# Fitting a minibinder to a stable fly odorant binding protein

A phenylalanine stands out near the end of the greasy first helix of our target, an odorant binding protein from Stomoxys calcitrans. The starting design, a helical minibinder of 81 residues, gathers around this ring and extends over a methionine-rich surface nearby. Every structure and outcome here is computed, and none comes from a binding measurement.

Target sequence: MKLVYVVTCILLLFRSVECENMEMMAMFMENCQQKFPVTDDELNMIVTDQTSNVRASDNLKCYAKCMLEHRGWVIEDDLVDDIFFTNYFHPSEFAKFENKIPPIVKECRLLVSADKCDRVFIVYHCYKDKLEKIMFPLKKH

Starting binder: SDEEDAAAFRALRAELERRARQLRRVAKKHPQLRRISRDLRRDLKRATTLEEIVDVGLGELNVIAFLENGSPLAAIYRAMQ

Predicted complex (target, then binder):
Amino acid sequence: MKLVYVVTCILLLFRSVECENMEMMAMFMENCQQKFPVTDDELNMIVTDQTSNVRASDNLKCYAKCMLEHRGWVIEDDLVDDIFFTNYFHPSEFAKFENKIPPIVKECRLLVSADKCDRVFIVYHCYKDKLEKIMFPLKKH
Amino acid sequence: SDEEDAAAFRALRAELERRARQLRRVAKKHPQLRRISRDLRRDLKRATTLEEIVDVGLGELNVIAFLENGSPLAAIYRAMQ
């Protein structure tokens, strides 16, 4: 793969990311850090989306849930599936995958935990992992 | 070509420097971001090859997209459309 193509993709991706919410998100991060202190390494894993394949501490899971609550993705200690799935698809792609969402929800919602932070964490990552396989079936993980 | 690689390096470096300054301004107000901001600026300064600057760019893109959208993967997916 030519690195010049990767540069072009990165520049286009930066163009699609507006810089209007950083302070609001930083305030959410400060609030969640006060409630559920995480280490600098754990914070880096959250920010870079590297939490799927690591043993997460209880504080990391609760911090992640806290951030999702601020964004309205978690309400009453549960993930809001409509919000999650509509944020993972471009509107023009939703129809392509709409029929595949109910089986994903059924399978991932079988996951159980007595800890509400852990429950949200494992369902969230179950959804992410299954969506990535559907959207990028030729990728290796 | 070497000319294409050099142009790509300069374009990406310029964009990453702009975004690093934006992040630094936010990090001044929010201590939990200061290490992330400092590490990105250090890595950007040290990057001298196209491969190195691309690695920095992917890392910075994840940070910025998280701060703007709450999920780096969601932002990447949207842009790939």

Each round applies several changes to the working design, the best so far, so explanations involving any single change are inferences.

## Round 1: p.Ala20Ser/p.Gln32Asp/p.Ser71Asp

With p.Ala20Ser/p.Gln32Asp/p.Ser71Asp, computed binding goes up. Binder loop residue Ser71 only grazes target Arg71, whereas Asp71 forms a salt bridge with target Lys128 and hydrogen bonds with Tyr88 and Tyr124. These may outweigh its closeness to the target's negative Asp49.

In binder helix 3, Asp32 gives up a hydrogen bond to the backbone of target Ala26 and rests on Gln33 and Leu43. Binder position 20 makes no lasting contact either way. All three changes carry forward.

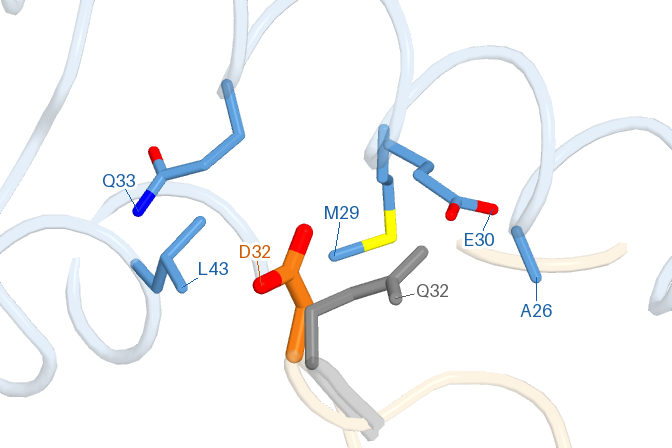
Binder change p.Gln32Asp, with the old side chain gray, the new one orange, and target Ala26, Met29, Glu30, Gln33 and Leu43 blue. Throughout, dashed lines are the polar contacts of just the one model drawn; the text follows the consensus of the predictions, so the two can differ.

## Round 2: p.Arg19Pro/p.Ser37Asp/p.Leu73Thr

The p.Arg19Pro/p.Ser37Asp/p.Leu73Thr variant is far superior by the score. In binder helix 5, Leu73 leans on target Tyr88. Threonine instead hydrogen bonds to target Asp49 and touches Glu132 and Lys139, a charged neighborhood that plausibly suits its hydroxyl.

Binder Pro19 drops the arginine's hydrogen bonds to the target backbone at Phe14 and Val17, while binder position 37 stays out of contact. The pose shifts, and binder Asp5 pairs with target Lys2. Proline's rigidity may encourage this rearrangement. This becomes the working design.

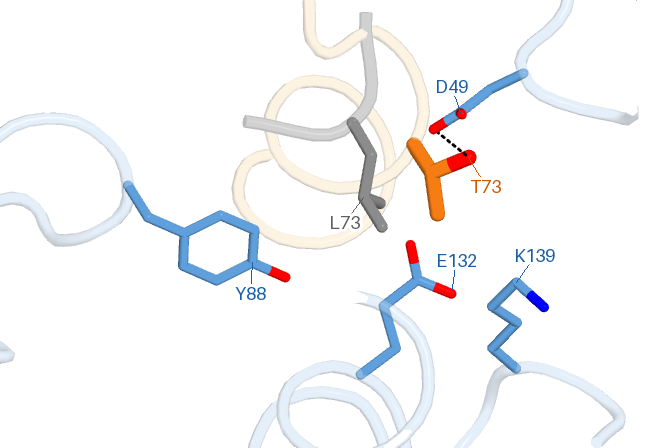
Binder change p.Leu73Thr beside target Asp49, Tyr88, Glu132 and Lys139.

## Round 3: p.Asp5Asn/p.Ala8Gly/p.Phe66Leu

Together, p.Asp5Asn/p.Ala8Gly/p.Phe66Leu are predicted to destabilize the complex greatly. No reliable pose emerges, so only the old contacts offer clues. Phe66, in binder helix 4, sits among target Met25, Met29, Ile46, Val47 and Met67, a hydrophobic pocket that leucine may underfill. Asparagine removes the charge facing target Lys2, and glycine may loosen binder helix 1. The working design stays.

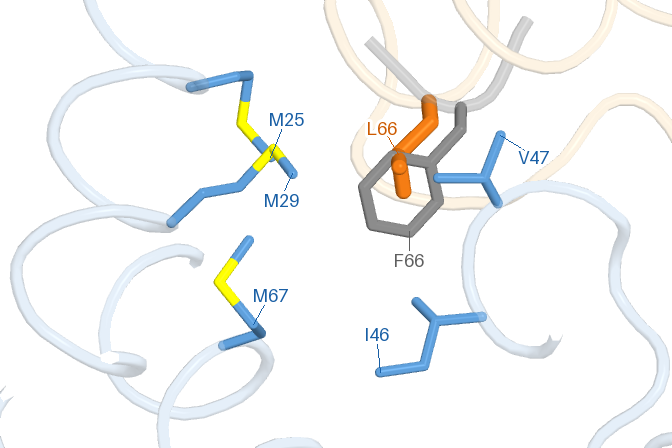
Binder change p.Phe66Leu among target Met25, Met29, Ile46, Val47 and Met67.

## Round 4: p.Gln22Ile/p.His30Tyr/p.Asp32Gln

Computed binding goes down sharply with p.Gln22Ile/p.His30Tyr/p.Asp32Gln. Gln22, in binder helix 2, hydrogen bonds to the target backbone at Arg15, Val17 and Cys19, which isoleucine's side chain cannot do. Binder Tyr30 loses histidine's hydrogen bond to target Glu30, while binder position 32 touches target Leu43 either way. The lost polar contacts are the likely cost, and nothing is kept.

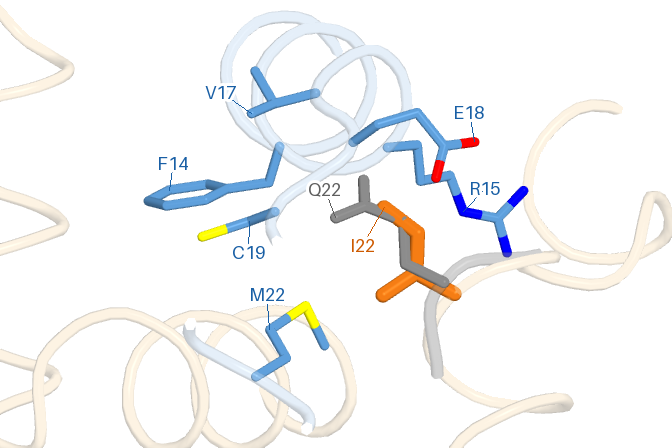
Binder change p.Gln22Ile near target Arg15, Val17, Glu18, Cys19 and Met22.

## Round 5: p.Val26Tyr/p.Asn69Tyr/p.Thr73Tyr

The p.Val26Tyr/p.Asn69Tyr/p.Thr73Tyr variant is far inferior by the score and is dropped. Binder Tyr26 still meets target Met22 and adds Glu23. However, the pose moves, and binder positions 69 and 73 lose their hydrogen bonds to target Arg71 and Asp49, respectively. The bulky rings may not fit the previous arrangement.

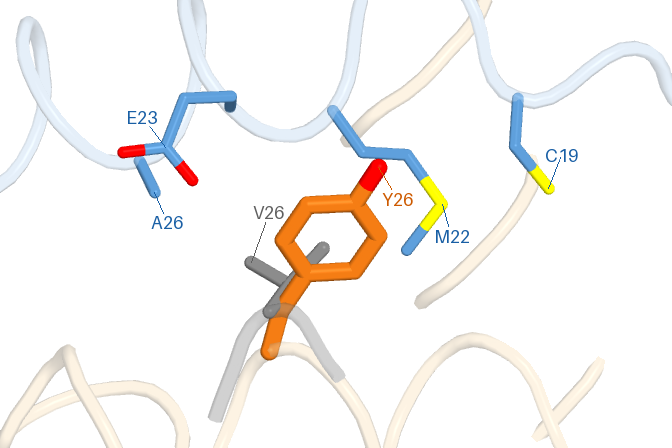
Binder change p.Val26Tyr with target Cys19, Met22, Glu23 and Ala26.

## Round 6: p.His30Tyr/p.Pro72Leu/p.Met80Leu

With p.His30Tyr/p.Pro72Leu/p.Met80Leu, computed binding goes down steeply. Binder Tyr30 hydrogen bonds to target Glu23 instead of Glu30, and binder Leu80 preserves methionine's contacts. Binder positions 72 and 73 lose, respectively, packing and a hydrogen bond with target Asp49, suggesting that proline helps position the start of helix 5. The changes are discarded.

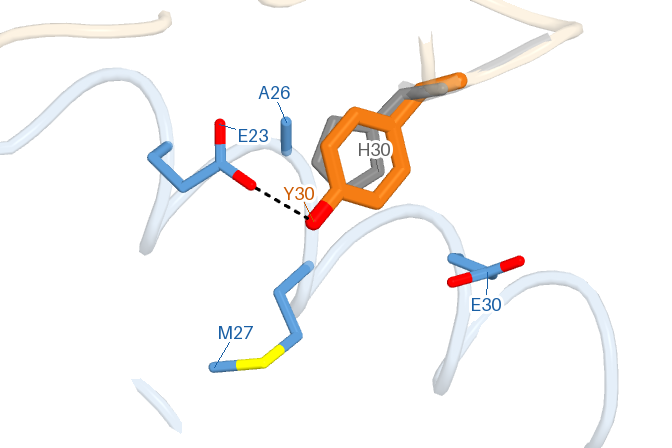
Binder change p.His30Tyr beside target Glu23, Ala26, Met27 and Glu30.

## Round 7: p.Gln22Trp/p.Arg35Ala/p.Asp71Trp

The combination p.Gln22Trp/p.Arg35Ala/p.Asp71Trp is predicted to destabilize the complex severely and is set aside. The binder cannot be placed with confidence. The changes remove the amide that grips the target backbone and the charges that pair with target Asp40 and Lys128. The tryptophans may also crowd these polar sites.

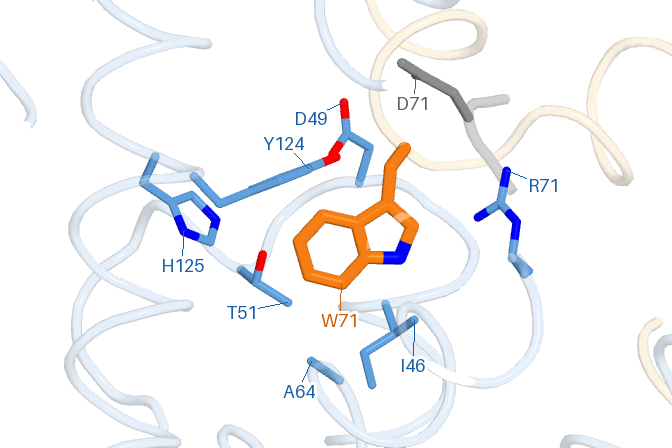
Binder change p.Asp71Trp with target Ile46, Asp49, Arg71, Tyr124 and His125.

## Round 8: p.Asp5Lys/p.Glu15His/p.Ala79Arg

By the score, p.Asp5Lys/p.Glu15His/p.Ala79Arg is far inferior. Binder helix 1 loses its salt bridges to target Lys2 and Arg15, as expected when the acidic partners disappear. In binder helix 5, Arg79 retains target Phe14 but loses Ile10, and its charge probably suits that oily surface poorly. The working design stands.

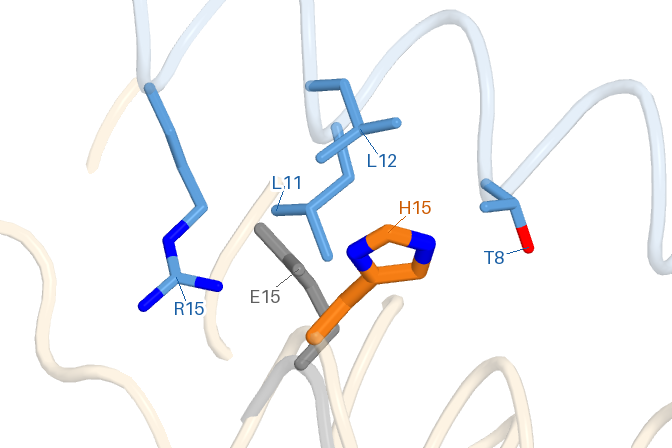
Binder change p.Glu15His near target Thr8, Leu11, Leu12 and Arg15.

## Round 9: p.Ser1Gln/p.Ile36Thr/p.Arg78Leu

After p.Ser1Gln/p.Ile36Thr/p.Arg78Leu, computed binding goes down by a wide margin. Arg78, in binder helix 5, pairs with target Glu93 and hydrogen bonds to the Tyr88 backbone. Leucine keeps only a contact with target His90, probably a substantial loss. Binder Thr36 trades target Leu43 for Val47, and the binder's first residue hardly participates. None of these carries forward.

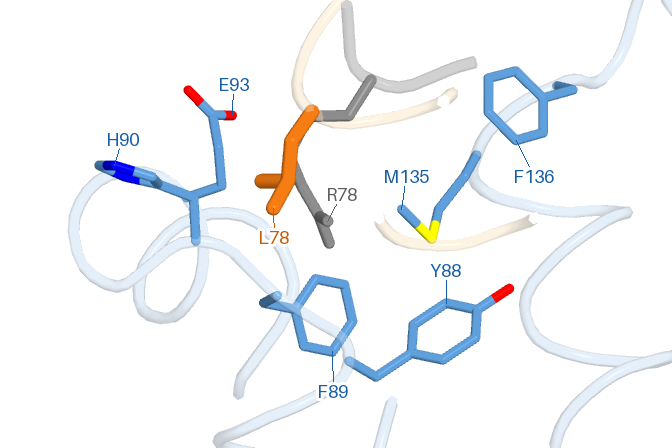
Binder change p.Arg78Leu beside target Tyr88, His90, Glu93 and Phe136.

## Round 10: p.Glu15Asn/p.Arg35His/p.Tyr77His

The set p.Glu15Asn/p.Arg35His/p.Tyr77His is predicted to destabilize the complex strongly and is rejected. His35, in binder helix 3, still hydrogen bonds to target Asn44 but lacks arginine's salt bridge to Asp40. Binder Asn15 lets go of target Arg15, binder His77 loses target Lys139, and the pose shifts. Hydrogen bonding may not make up for the missing charge pairs.

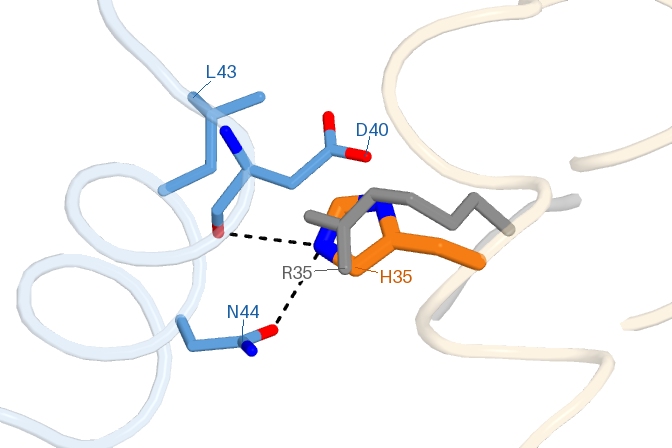
Binder change p.Arg35His with target Asp40, Leu43 and Asn44.

## Round 11: p.Leu16Ile/p.Arg25Leu/p.Asp71Ser

The p.Leu16Ile/p.Arg25Leu/p.Asp71Ser variant is far inferior by the score. Returning binder position 71 to serine removes the salt bridge to target Lys128, while binder Leu25 cannot replace arginine's bridge to target Glu18. The binder settles differently, its position 16 moving from target Leu11 to Phe14. Either missing charge could contribute, and the working design is retained.

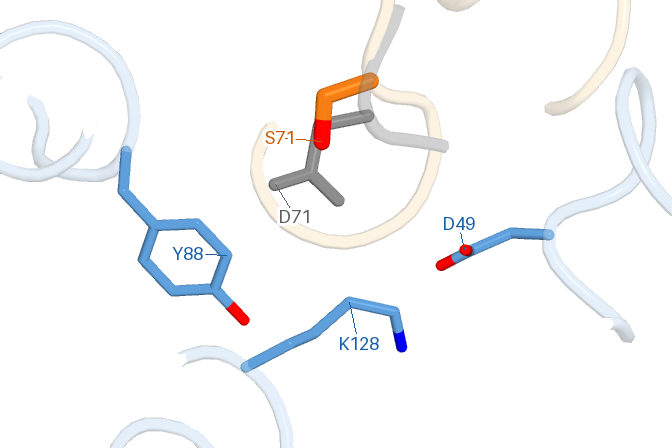
Binder change p.Asp71Ser near target Asp49, Tyr88 and Lys128.

## Round 12: p.Ala8Leu/p.Glu15Ser/p.Asp71Ala

Computed binding goes down greatly with p.Ala8Leu/p.Glu15Ser/p.Asp71Ala. Binder Ser15 and Ala71 are short and neutral, forfeiting the salt bridges to target Arg15 and Lys128. The larger binder Leu8 lies on target Tyr5 and Thr8 rather than Val4 and Tyr5, perhaps nudging helix 1 out of place. The variant is dropped.

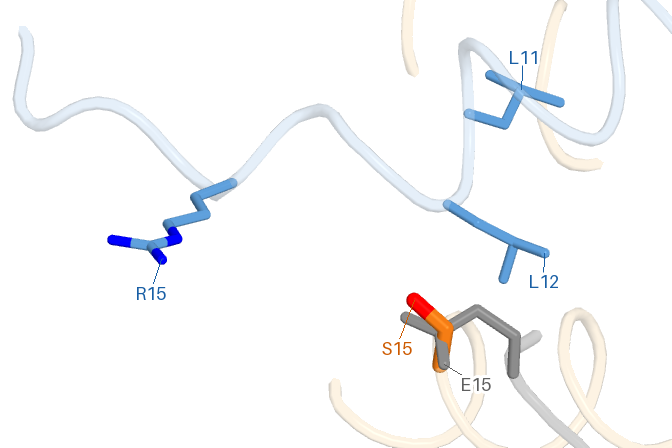
Binder change p.Glu15Ser beside target Leu11, Leu12 and Arg15.

## Round 13: p.Ser1Glu/p.Glu60Leu/p.Phe66Glu

Introducing p.Ser1Glu/p.Glu60Leu/p.Phe66Glu is predicted to destabilize the complex severely, leaving no trustworthy pose. In the old arrangement, binder Glu66 would bury a charge in the target's hydrophobic pocket, which is usually costly. Binder Leu60 also removes an acid paired with target Arg15. Binder Ser1 only brushes the target, so its replacement probably matters less. Nothing is kept.

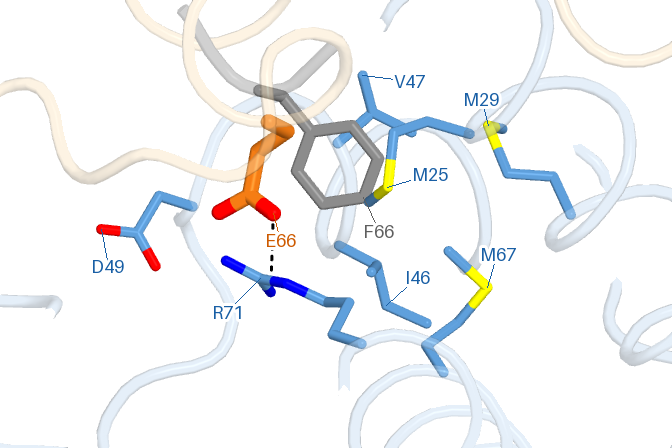
Binder change p.Phe66Glu among target Met25, Met29, Ile46, Val47 and Met67.

## Round 14: p.Arg18Thr/p.Ile76Thr/p.Met80Asp

By the score, p.Arg18Thr/p.Ile76Thr/p.Met80Asp is far inferior and goes no further. Binder Thr18 preserves a backbone hydrogen bond to target Arg15. In binder helix 5, Met80 lies against target Val6 and Ile10, while binder Ile76 skims target Ile10 and Phe14. Their polar replacements make no lasting contact, suggesting that this face needs hydrophobic side chains.

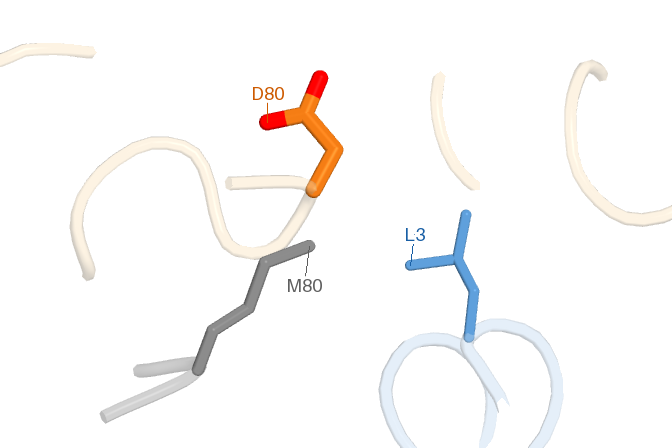
Binder change p.Met80Asp with target Leu3, the old binder overlaid on the new pose.

## Round 15: p.Asp71Met/p.Thr73Lys/p.Ala79Met

With p.Asp71Met/p.Thr73Lys/p.Ala79Met, computed binding goes down sharply. Binder Met71 exchanges the bridge to target Lys128 for packing against Trp73, Phe84 and Tyr88. Binder Lys73 swaps a hydrogen bond to target Asp49 for a bridge to Glu132, and binder Met79 keeps alanine's partners. These trades look reasonable, so the contacts do not fully explain the drop. The working design stays.

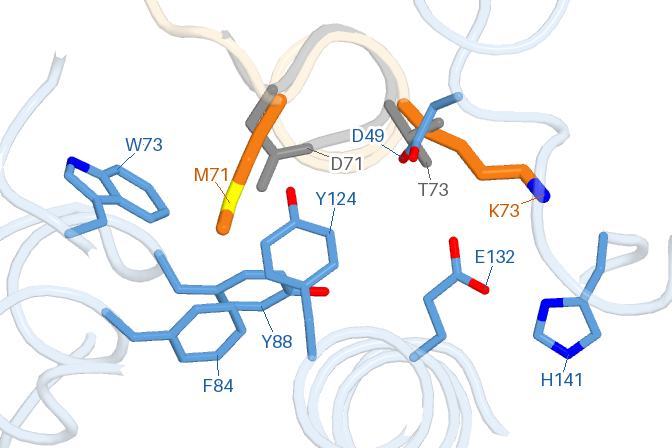
Binder changes p.Asp71Met/p.Thr73Lys near target Asp49, Trp73, Phe84, Tyr88 and Glu132.

## Round 16: p.Glu4Met/p.Glu15Asp/p.Ala74Tyr

The changes p.Glu4Met/p.Glu15Asp/p.Ala74Tyr are predicted to destabilize the complex greatly and are not adopted. Binder Asp15 keeps the bridge to target Arg15 but no longer reaches Leu11. Binder Met4 rests on target Tyr5, and binder Tyr74 hydrogen bonds to the backbone of target His90. Meanwhile, binder Asp5 loses target Lys2, and binder Ala8 loses target Val4 and Tyr5. A poorer fit along helix 1 may outweigh the gains.

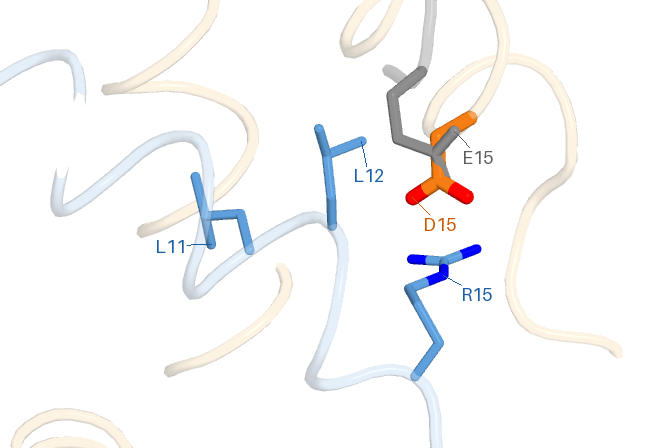
Binder change p.Glu15Asp beside target Leu11, Leu12 and Arg15.

## What this target wants from a binder

The best design comes from round 2 and is far superior to the start by the score. It carries p.Arg19Pro/p.Ala20Ser/p.Gln32Asp/p.Ser37Asp/p.Ser71Asp/p.Leu73Thr.

Final binder: SDEEDAAAFRALRAELERPSRQLRRVAKKHPDLRRIDRDLRRDLKRATTLEEIVDVGLGELNVIAFLENGDPTAAIYRAMQ

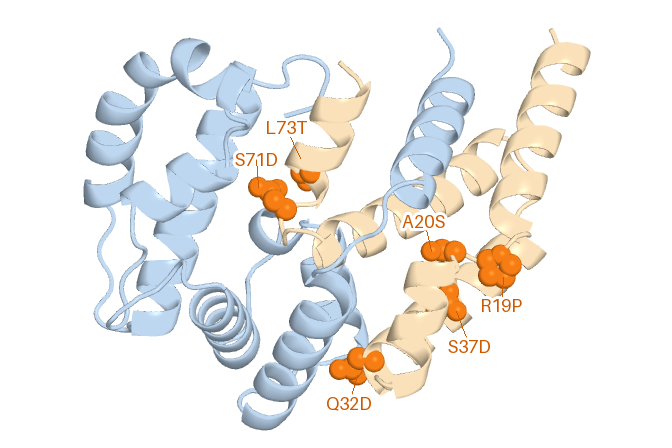
The whole final complex, with the target pale blue, the binder pale orange and side chains that differ from the start as orange spheres.

Although no change is tested alone, the predictions favor a hydrophobic center. Binder Phe66 supplies a large ring to the target's methionine-rich pocket, while binder Leu61, Ile64, Ala79 and Met80 cover the target's first helix around Ile10 and Phe14.

Around that center, they favor matched charges. The binder's acidic Asp5 faces target Lys2, its Glu15 and Glu60 face target Arg15, and its Asp71 faces target Lys128. Binder arginines 25, 35 and 78 meet target Glu18, Asp40 and Glu93, respectively. Compact hydrogen-bonding side chains appear to suit binder positions 22, 30 and 73, here glutamine, histidine and threonine.

The predictions argue against neutralizing those charge pairs, shrinking or charging binder Phe66, making helix 5's oily face polar, and replacing well-placed polar residues with bulky ones, even when the extra bulk brings new contacts.